Variants of a minibinder against a DZANK-type domain

A loop phenylalanine, with a leucine and a tyrosine close by in the chain, is the most distinctive residue of the site considered here. The target is a DZANK-type domain-containing protein from Deinococci, and the sequence shown may be a single domain of it.

Target sequence: MNHDLNWRGAANRREQDFSPLTYRLCPRCLRAVPGHSPEHYCVNDGTKLLSACPVCQAAILSPYALFCAGCGHPFSAAP

Starting design, a 70-residue minibinder: GPGLSPEEVRREMRRIAANPNITTQEFKRAFARLIEESGIKSPKLRIELNEFMMRLAEKVDIRRRAAAAQ

Modelled complex:
């Protein structure tokens, strides 16, 4: 049974065990960067980037997310 | 009660995504404003709309990358 030859085998290697890609997100301007980026503060406003939901600690798995996929908490701190 | 229904949000997001000049950042900000204006508080509906938006944003990105490759 070669059920792991396509996507499972590529995704579970130790060097890729941080997959899927994670992101850091500015709660003020919504700028997102990859989680492996050296950027830890937003270049637009200097705000420390979120690397996880501040309520439930779920990782941020899309650069377009505005709500936590785990609990629905909004990532934006400003109106 | 709310300012926009989920159907109205999806329709407006499709209209915004069809704009050939929109940047990804403008798209994200427009979505954030529409969700806020909608008054939708249900976590389930928020997650569903967020997934819908992520699919549209991916299409916008693919279109922009395709144009840059030409």
């Amino acid at each position: 049974m070669n059920h792991d030859l396509n996507w499972r085998g590529a995704a579970n290697r130790r060097e890729q065990d941080f997959s899927p890609l994670t992101y850091r997100l500015c709660p003020r301007c919504l700028r997102a960067v990859p989680g492996h980026s050296p950027e830890h503060y937003c270049v637009n406003d200097g705000t420390k980037l979120l690397s996880a939901c501040p309520v439930c600690q779920a990782a941020i798995l899309s650069p377009y997310a505005l709500f936590c996929a785990g609990c629905g908490h909004p990532f934006s701190a400003a109106p | 009660g709310p300012g926009l229904s989920p159907e109205e949000v999806r329709r407006e997001m499709r209209r915004i995504a069809a704009n050939p000049n929109i940047t990804t950042q403008e798209f994200k900000r427009a979505f954030a404003r529409l969700i806020e204006e909608s008054g939708i508080k249900s976590p389930k509906l928020r997650i569903e709309l967020n997934e819908f938006m992520m699919r549209l944003a991916e299409k916008v990105d693919i279109r922009r990358r395709a144009a840059a490759a030409q």

All structures and outcomes are computed, and none has been confirmed by experiment. Each trial makes one mutation in the binder and is compared with the current lead, the best design up to that point. The starting design is the first lead, and it cannot be placed reliably on the target.

1. M53R, in helix 3, gives a poorer predicted binder than the starting design. A flexible hydrophobic side chain becomes a positively charged one, which would be costly to bury. Neither version has a dependable position on the target, however, so contacts cannot confirm that explanation. Binder M53 stays.

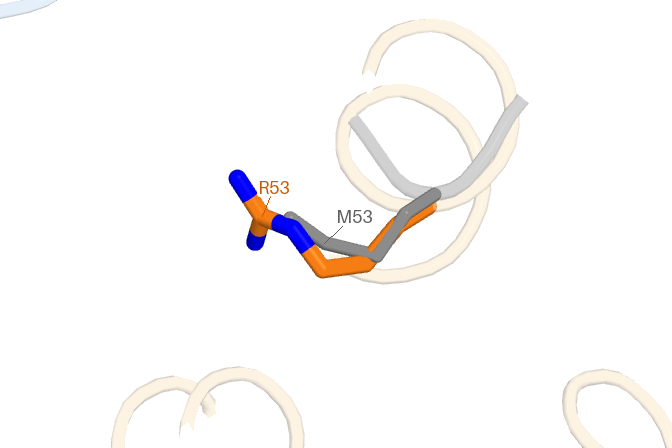
Close-up of M53R with the old binder laid onto the new pose, the old side chain gray and the new one orange; target residues, blue in the close-ups, are too distant to be drawn here. Only one of the repeated predictions is pictured each time, with dashes for its possible hydrogen bonds; only those that persist from model to model count as bonds in the text.

2. E36L, in helix 2, leaves predicted binding about the same. Leucine removes a negative charge and adds nonpolar surface, but the arrangement of the complex is uncertain before and after. The mutation is not carried forward.

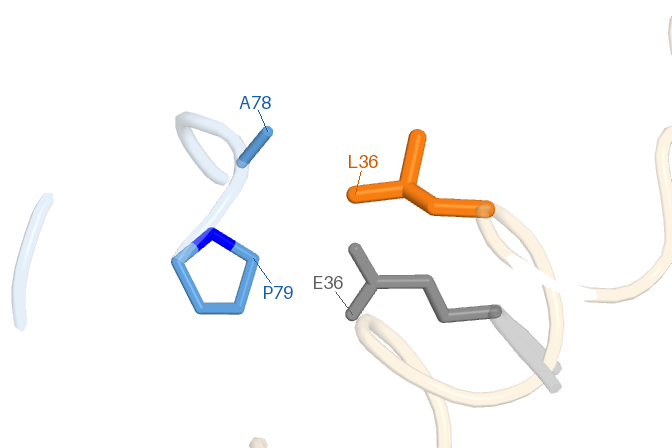
Close-up of E36L with target A78 and P79.

3. With Q25I, earlier in helix 2, the design is predicted to bind about as tightly as the current lead. An amide able to form hydrogen bonds gives way to a branched hydrocarbon. Neither design yields trustworthy contacts to compare, and the glutamine is kept.

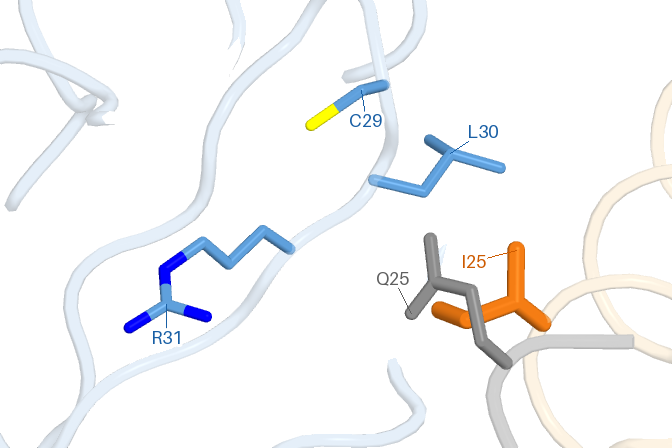
Close-up of Q25I with target C29, L30 and R31.

4. E36T makes no appreciable difference to predicted binding. This variant can be placed on the target, unlike the current lead, but its small, polar threonine only grazes target P79. So marginal a contact suggests that this helix 2 position lies at the rim of the interface. The current lead is unchanged.

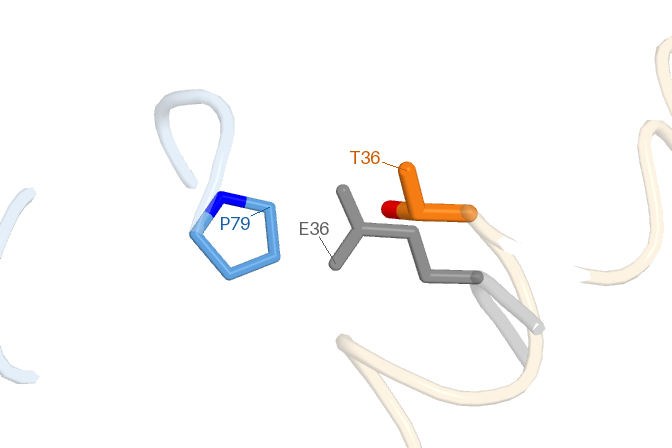
Close-up of E36T with target P79.

5. The R46F variant is predicted to bind more weakly. In helix 3, a long, flexible, charged side chain is exchanged for a rigid aromatic ring. With both binding modes unresolved, contacts do not explain the decline, and the mutation is set aside.

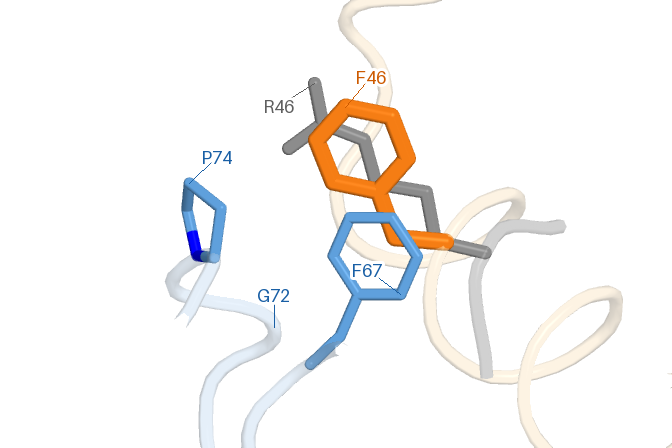
Close-up of R46F with target F67, G72 and P74.

6. P43L yields a poorer predicted binder and is not kept. Proline often suits the first turn of a helix, so binder P43 may help to shape the start of helix 3. This is an inference from general chemistry, since neither design docks convincingly.

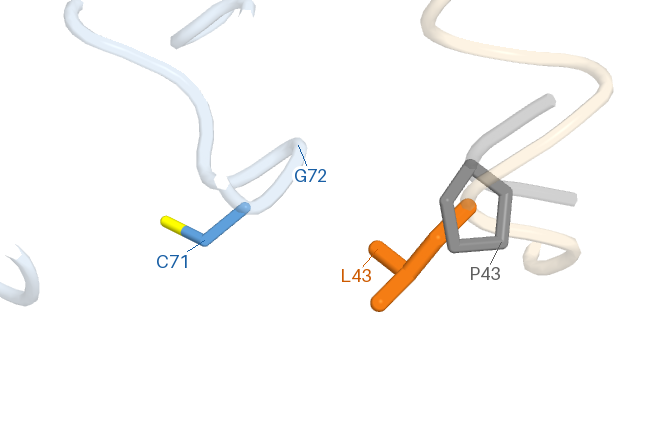
Close-up of P43L with target C71 and G72.

7. After E36M, predicted binding is essentially unchanged, and the glutamate stays. The binder's placement remains uncertain with methionine. Leucine, threonine and methionine all fare much like glutamate, suggesting that this helix 2 side chain is not what limits the starting design.

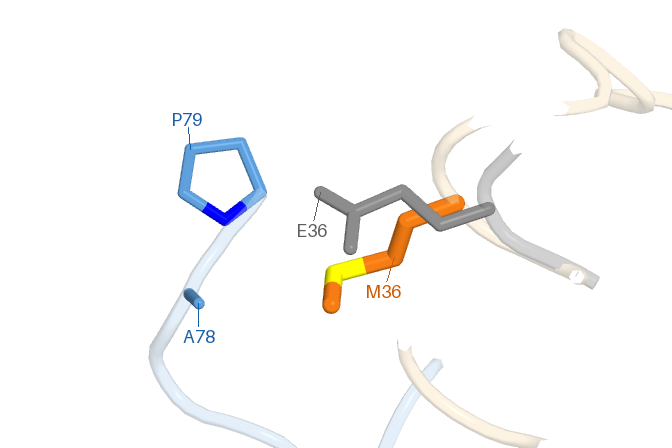
Close-up of E36M with target A78 and P79.

8. F31P produces a design that is predicted to bind more weakly. No reliable contacts are available for either version. Proline inside helix 2 removes a backbone hydrogen bond donor as well as an aromatic side chain, and either loss could be responsible. Binder F31 is retained.

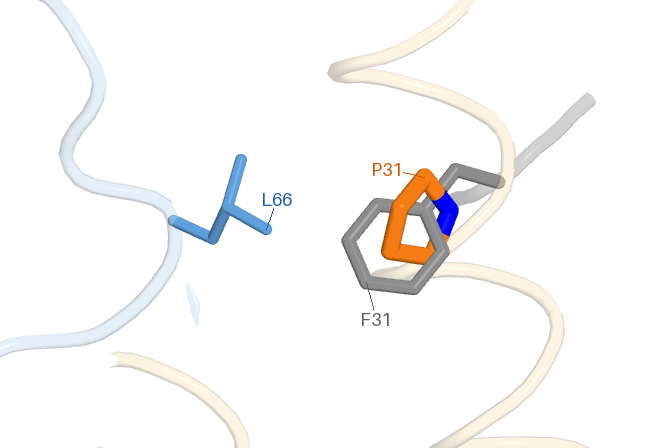
Close-up of F31P with target L66.

9. A32M, in helix 2, gives a better predicted binder. Whereas the alanine version has no well-defined placement, the methionine rests against target L66, F67 and S76. The longer nonpolar side chain probably reaches a largely hydrophobic patch that a methyl group cannot cover. This variant becomes the current lead.

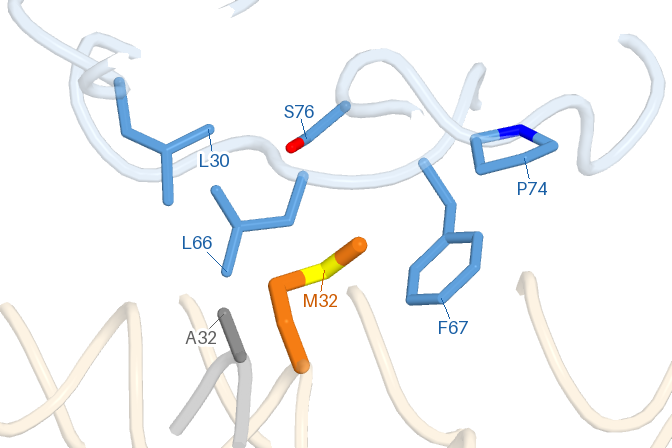
Close-up of A32M with target L30, L66, F67, P74 and S76.

10. With I47Y, in helix 3, the design is predicted to bind far more weakly. In the current lead, the isoleucine lies against target A69, C71 and G72; with tyrosine, the complex is no longer reliably defined. These small loop residues probably allow a close approach that leaves little room for a long, hydroxyl-tipped ring. Binder I47 stays.

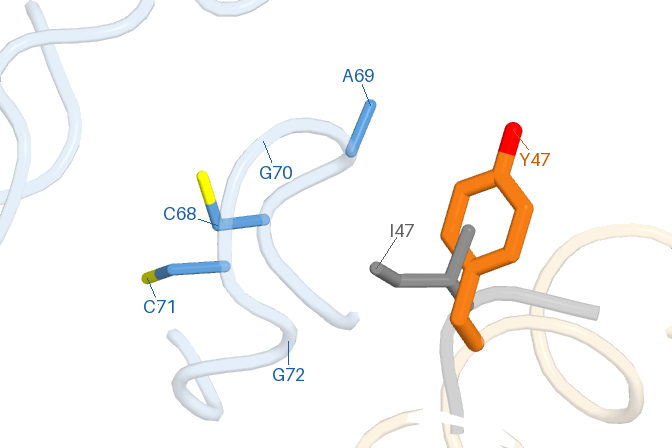
Close-up of I47Y with target C68, A69, G70, C71 and G72.

11. The Q25F variant is a poorer predicted binder and is dropped. From helix 2, the glutamine forms a hydrogen bond to the backbone of target C29. Phenylalanine touches the same residue but cannot make that bond, and its packing apparently does not compensate. The neutral Q25I trial also removes the amide, but from a design with no settled placement, where the bond may not be available.

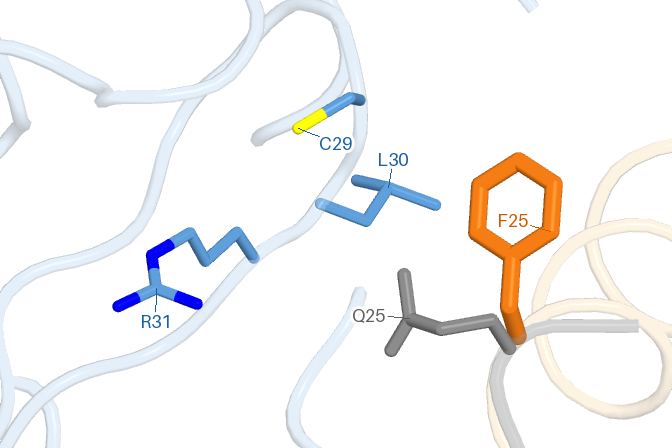
Close-up of Q25F with target C29, L30 and R31.

12. M32L gives a design that is predicted to bind far more tightly. Leucine keeps the methionine's contacts with target L66, F67 and S76 and adds target L30 and P79. Elsewhere in helix 2, binder Q25 and R29 now meet target L30, and binder R29 gains a hydrogen bond to the backbone of target R28, while binder F31 loses contact with target L66. The branched, less flexible leucine seems to fit the patch in a way that seats the helix better. This variant becomes the current lead.

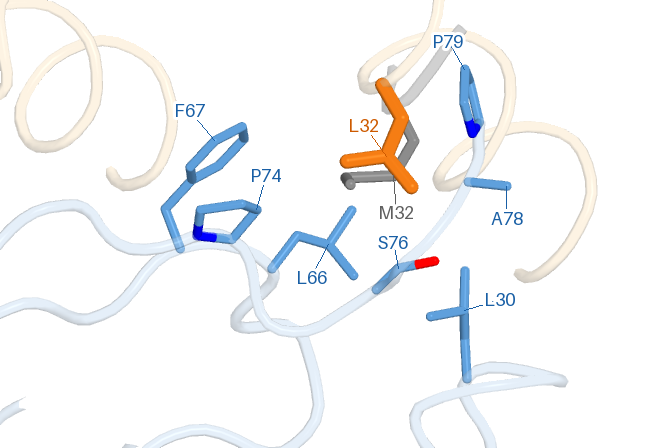
Close-up of M32L with target L30, L66, F67, P74, S76, A78 and P79.

13. L32G makes a far poorer predicted binder. The side chain that contacts target L30, L66, F67, S76 and P79 is gone, and the binder can no longer be positioned with confidence. Glycine may also loosen helix 2, but the uncertain placement with helix-friendly alanine points to a need for hydrophobic bulk here. Binder L32 is kept.

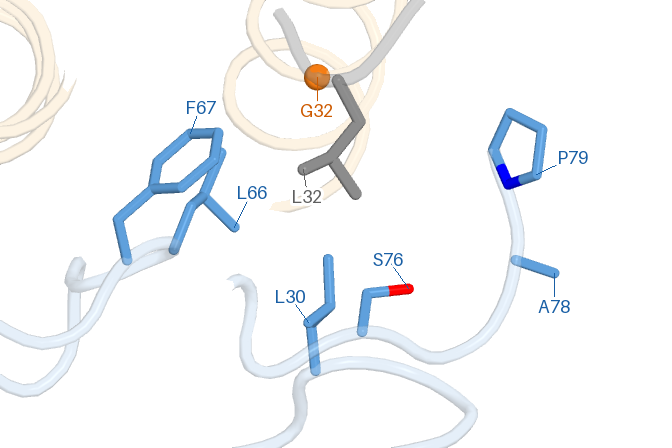
Close-up of L32G with target L30, L66, F67, S76, A78 and P79.

14. The R46L variant is predicted to bind more tightly and becomes the current lead. Both side chains extend from helix 3 onto target F67, and leucine plausibly covers the ring without bringing a charge beside it. The gain comes despite lost contacts between binder Q25 and target L30 and between binder L32 and target P79, and a lost hydrogen bond from binder R29 to the backbone of target A78. R46F also removes the charge yet fares worse in the starting design, so shape or the surrounding sequence probably matters too.

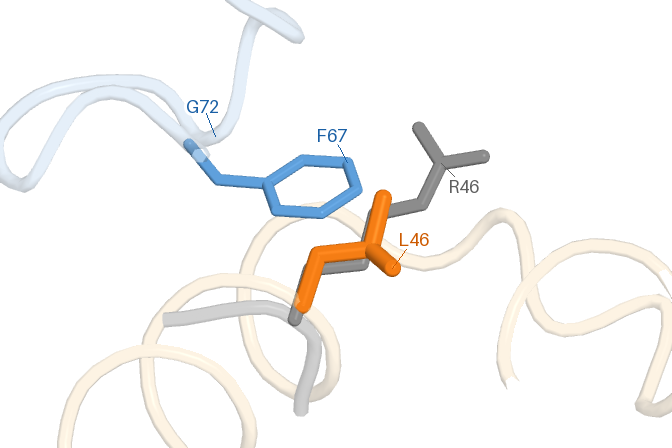
Close-up of R46L with target F67 and G72.

15. N50Y, in helix 3, results in a far poorer predicted binder. The asparagine forms hydrogen bonds to the backbone of target L66 and F67 and also lies against the latter, whereas the tyrosine variant has no dependable binding mode. A compact amide is well suited to pairing with exposed loop backbone, and a bulky ring probably can neither reproduce that geometry nor fit the space. Binder N50 stays.

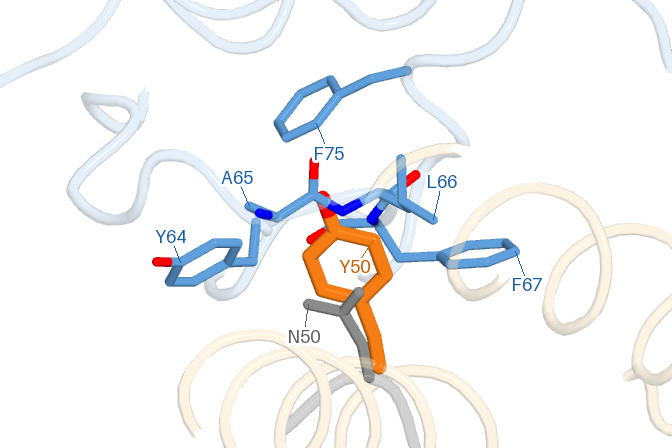
Close-up of N50Y, the variant laid onto the earlier design's pose, with target Y64, A65, L66, F67 and F75.

16. With T24W, in helix 2, the design is predicted to bind far more weakly. Tryptophan contacts target Y64, as threonine does, but the binder shifts on the target. Binder Q25 loses its hydrogen bond to the backbone of target C29, and binder K28 loses both its hydrogen bond to the backbone of target P63 and its packing against target Y64. The large indole appears to displace its neighbours, and the mutation is not kept.

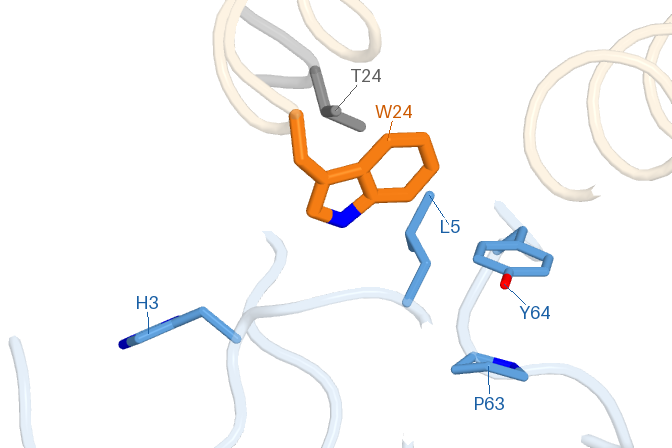
Close-up of T24W with target H3, L5, P63 and Y64.

The best design overall is that of trial 14. It differs from the start by A32L, reached through methionine, and R46L. It is predicted to bind far more tightly than the starting design, and its interface is modelled with confidence.

Final sequence: GPGLSPEEVRREMRRIAANPNITTQEFKRAFLRLIEESGIKSPKLLIELNEFMMRLAEKVDIRRRAAAAQ

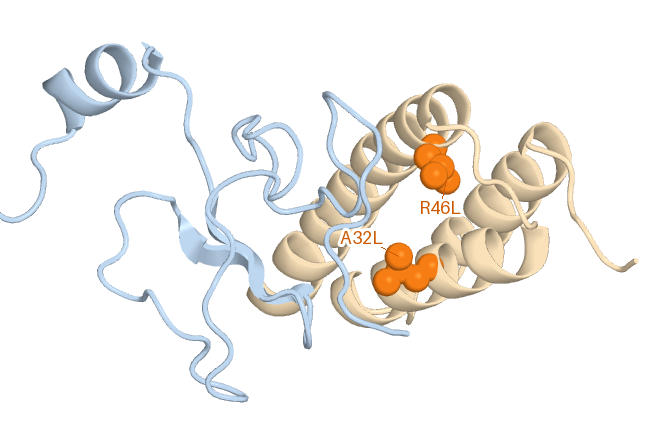
The whole final complex, with the target pale blue, the binder pale orange and the side chains that differ from the start, binder L32 and L46, as orange spheres.

For this target, the predictions favor two helices that surround target F67 with hydrophobic side chains, namely binder F31, L32, I35 and L46. At binder position 32, which also reaches target L30, L66 and S76, leucine is preferred to methionine, alanine and glycine. At binder position 46 leucine is preferred to arginine, and at 47 isoleucine suits the small residues around target C71.

The favored polar contacts are mostly hydrogen bonds to the target's backbone, from the amides of binder N50 and Q25 positions and from binder K28 and R29. Target Y64 is flanked by binder T24, K28, M54, A57, E58 and D61, the last also forming a hydrogen bond to it, while binder M53 covers target L66. For positions never mutated, these roles rest on the modelled structure alone. Binder position 36 appears tolerant, at least in the starting design.

The predictions disfavor proline at binder positions 31 and 43, glycine at 32 and arginine at 53, although at 43 it is the replacement of proline, rather than proline itself, that is to be avoided. Every aromatic residue introduced, at binder positions 24, 25, 46, 47 and 50, gives a poorer predicted binder than its parent. What the predictions favor is medium-sized aliphatic side chains on the hydrophobic patch, with polar residues kept where they meet the target's backbone.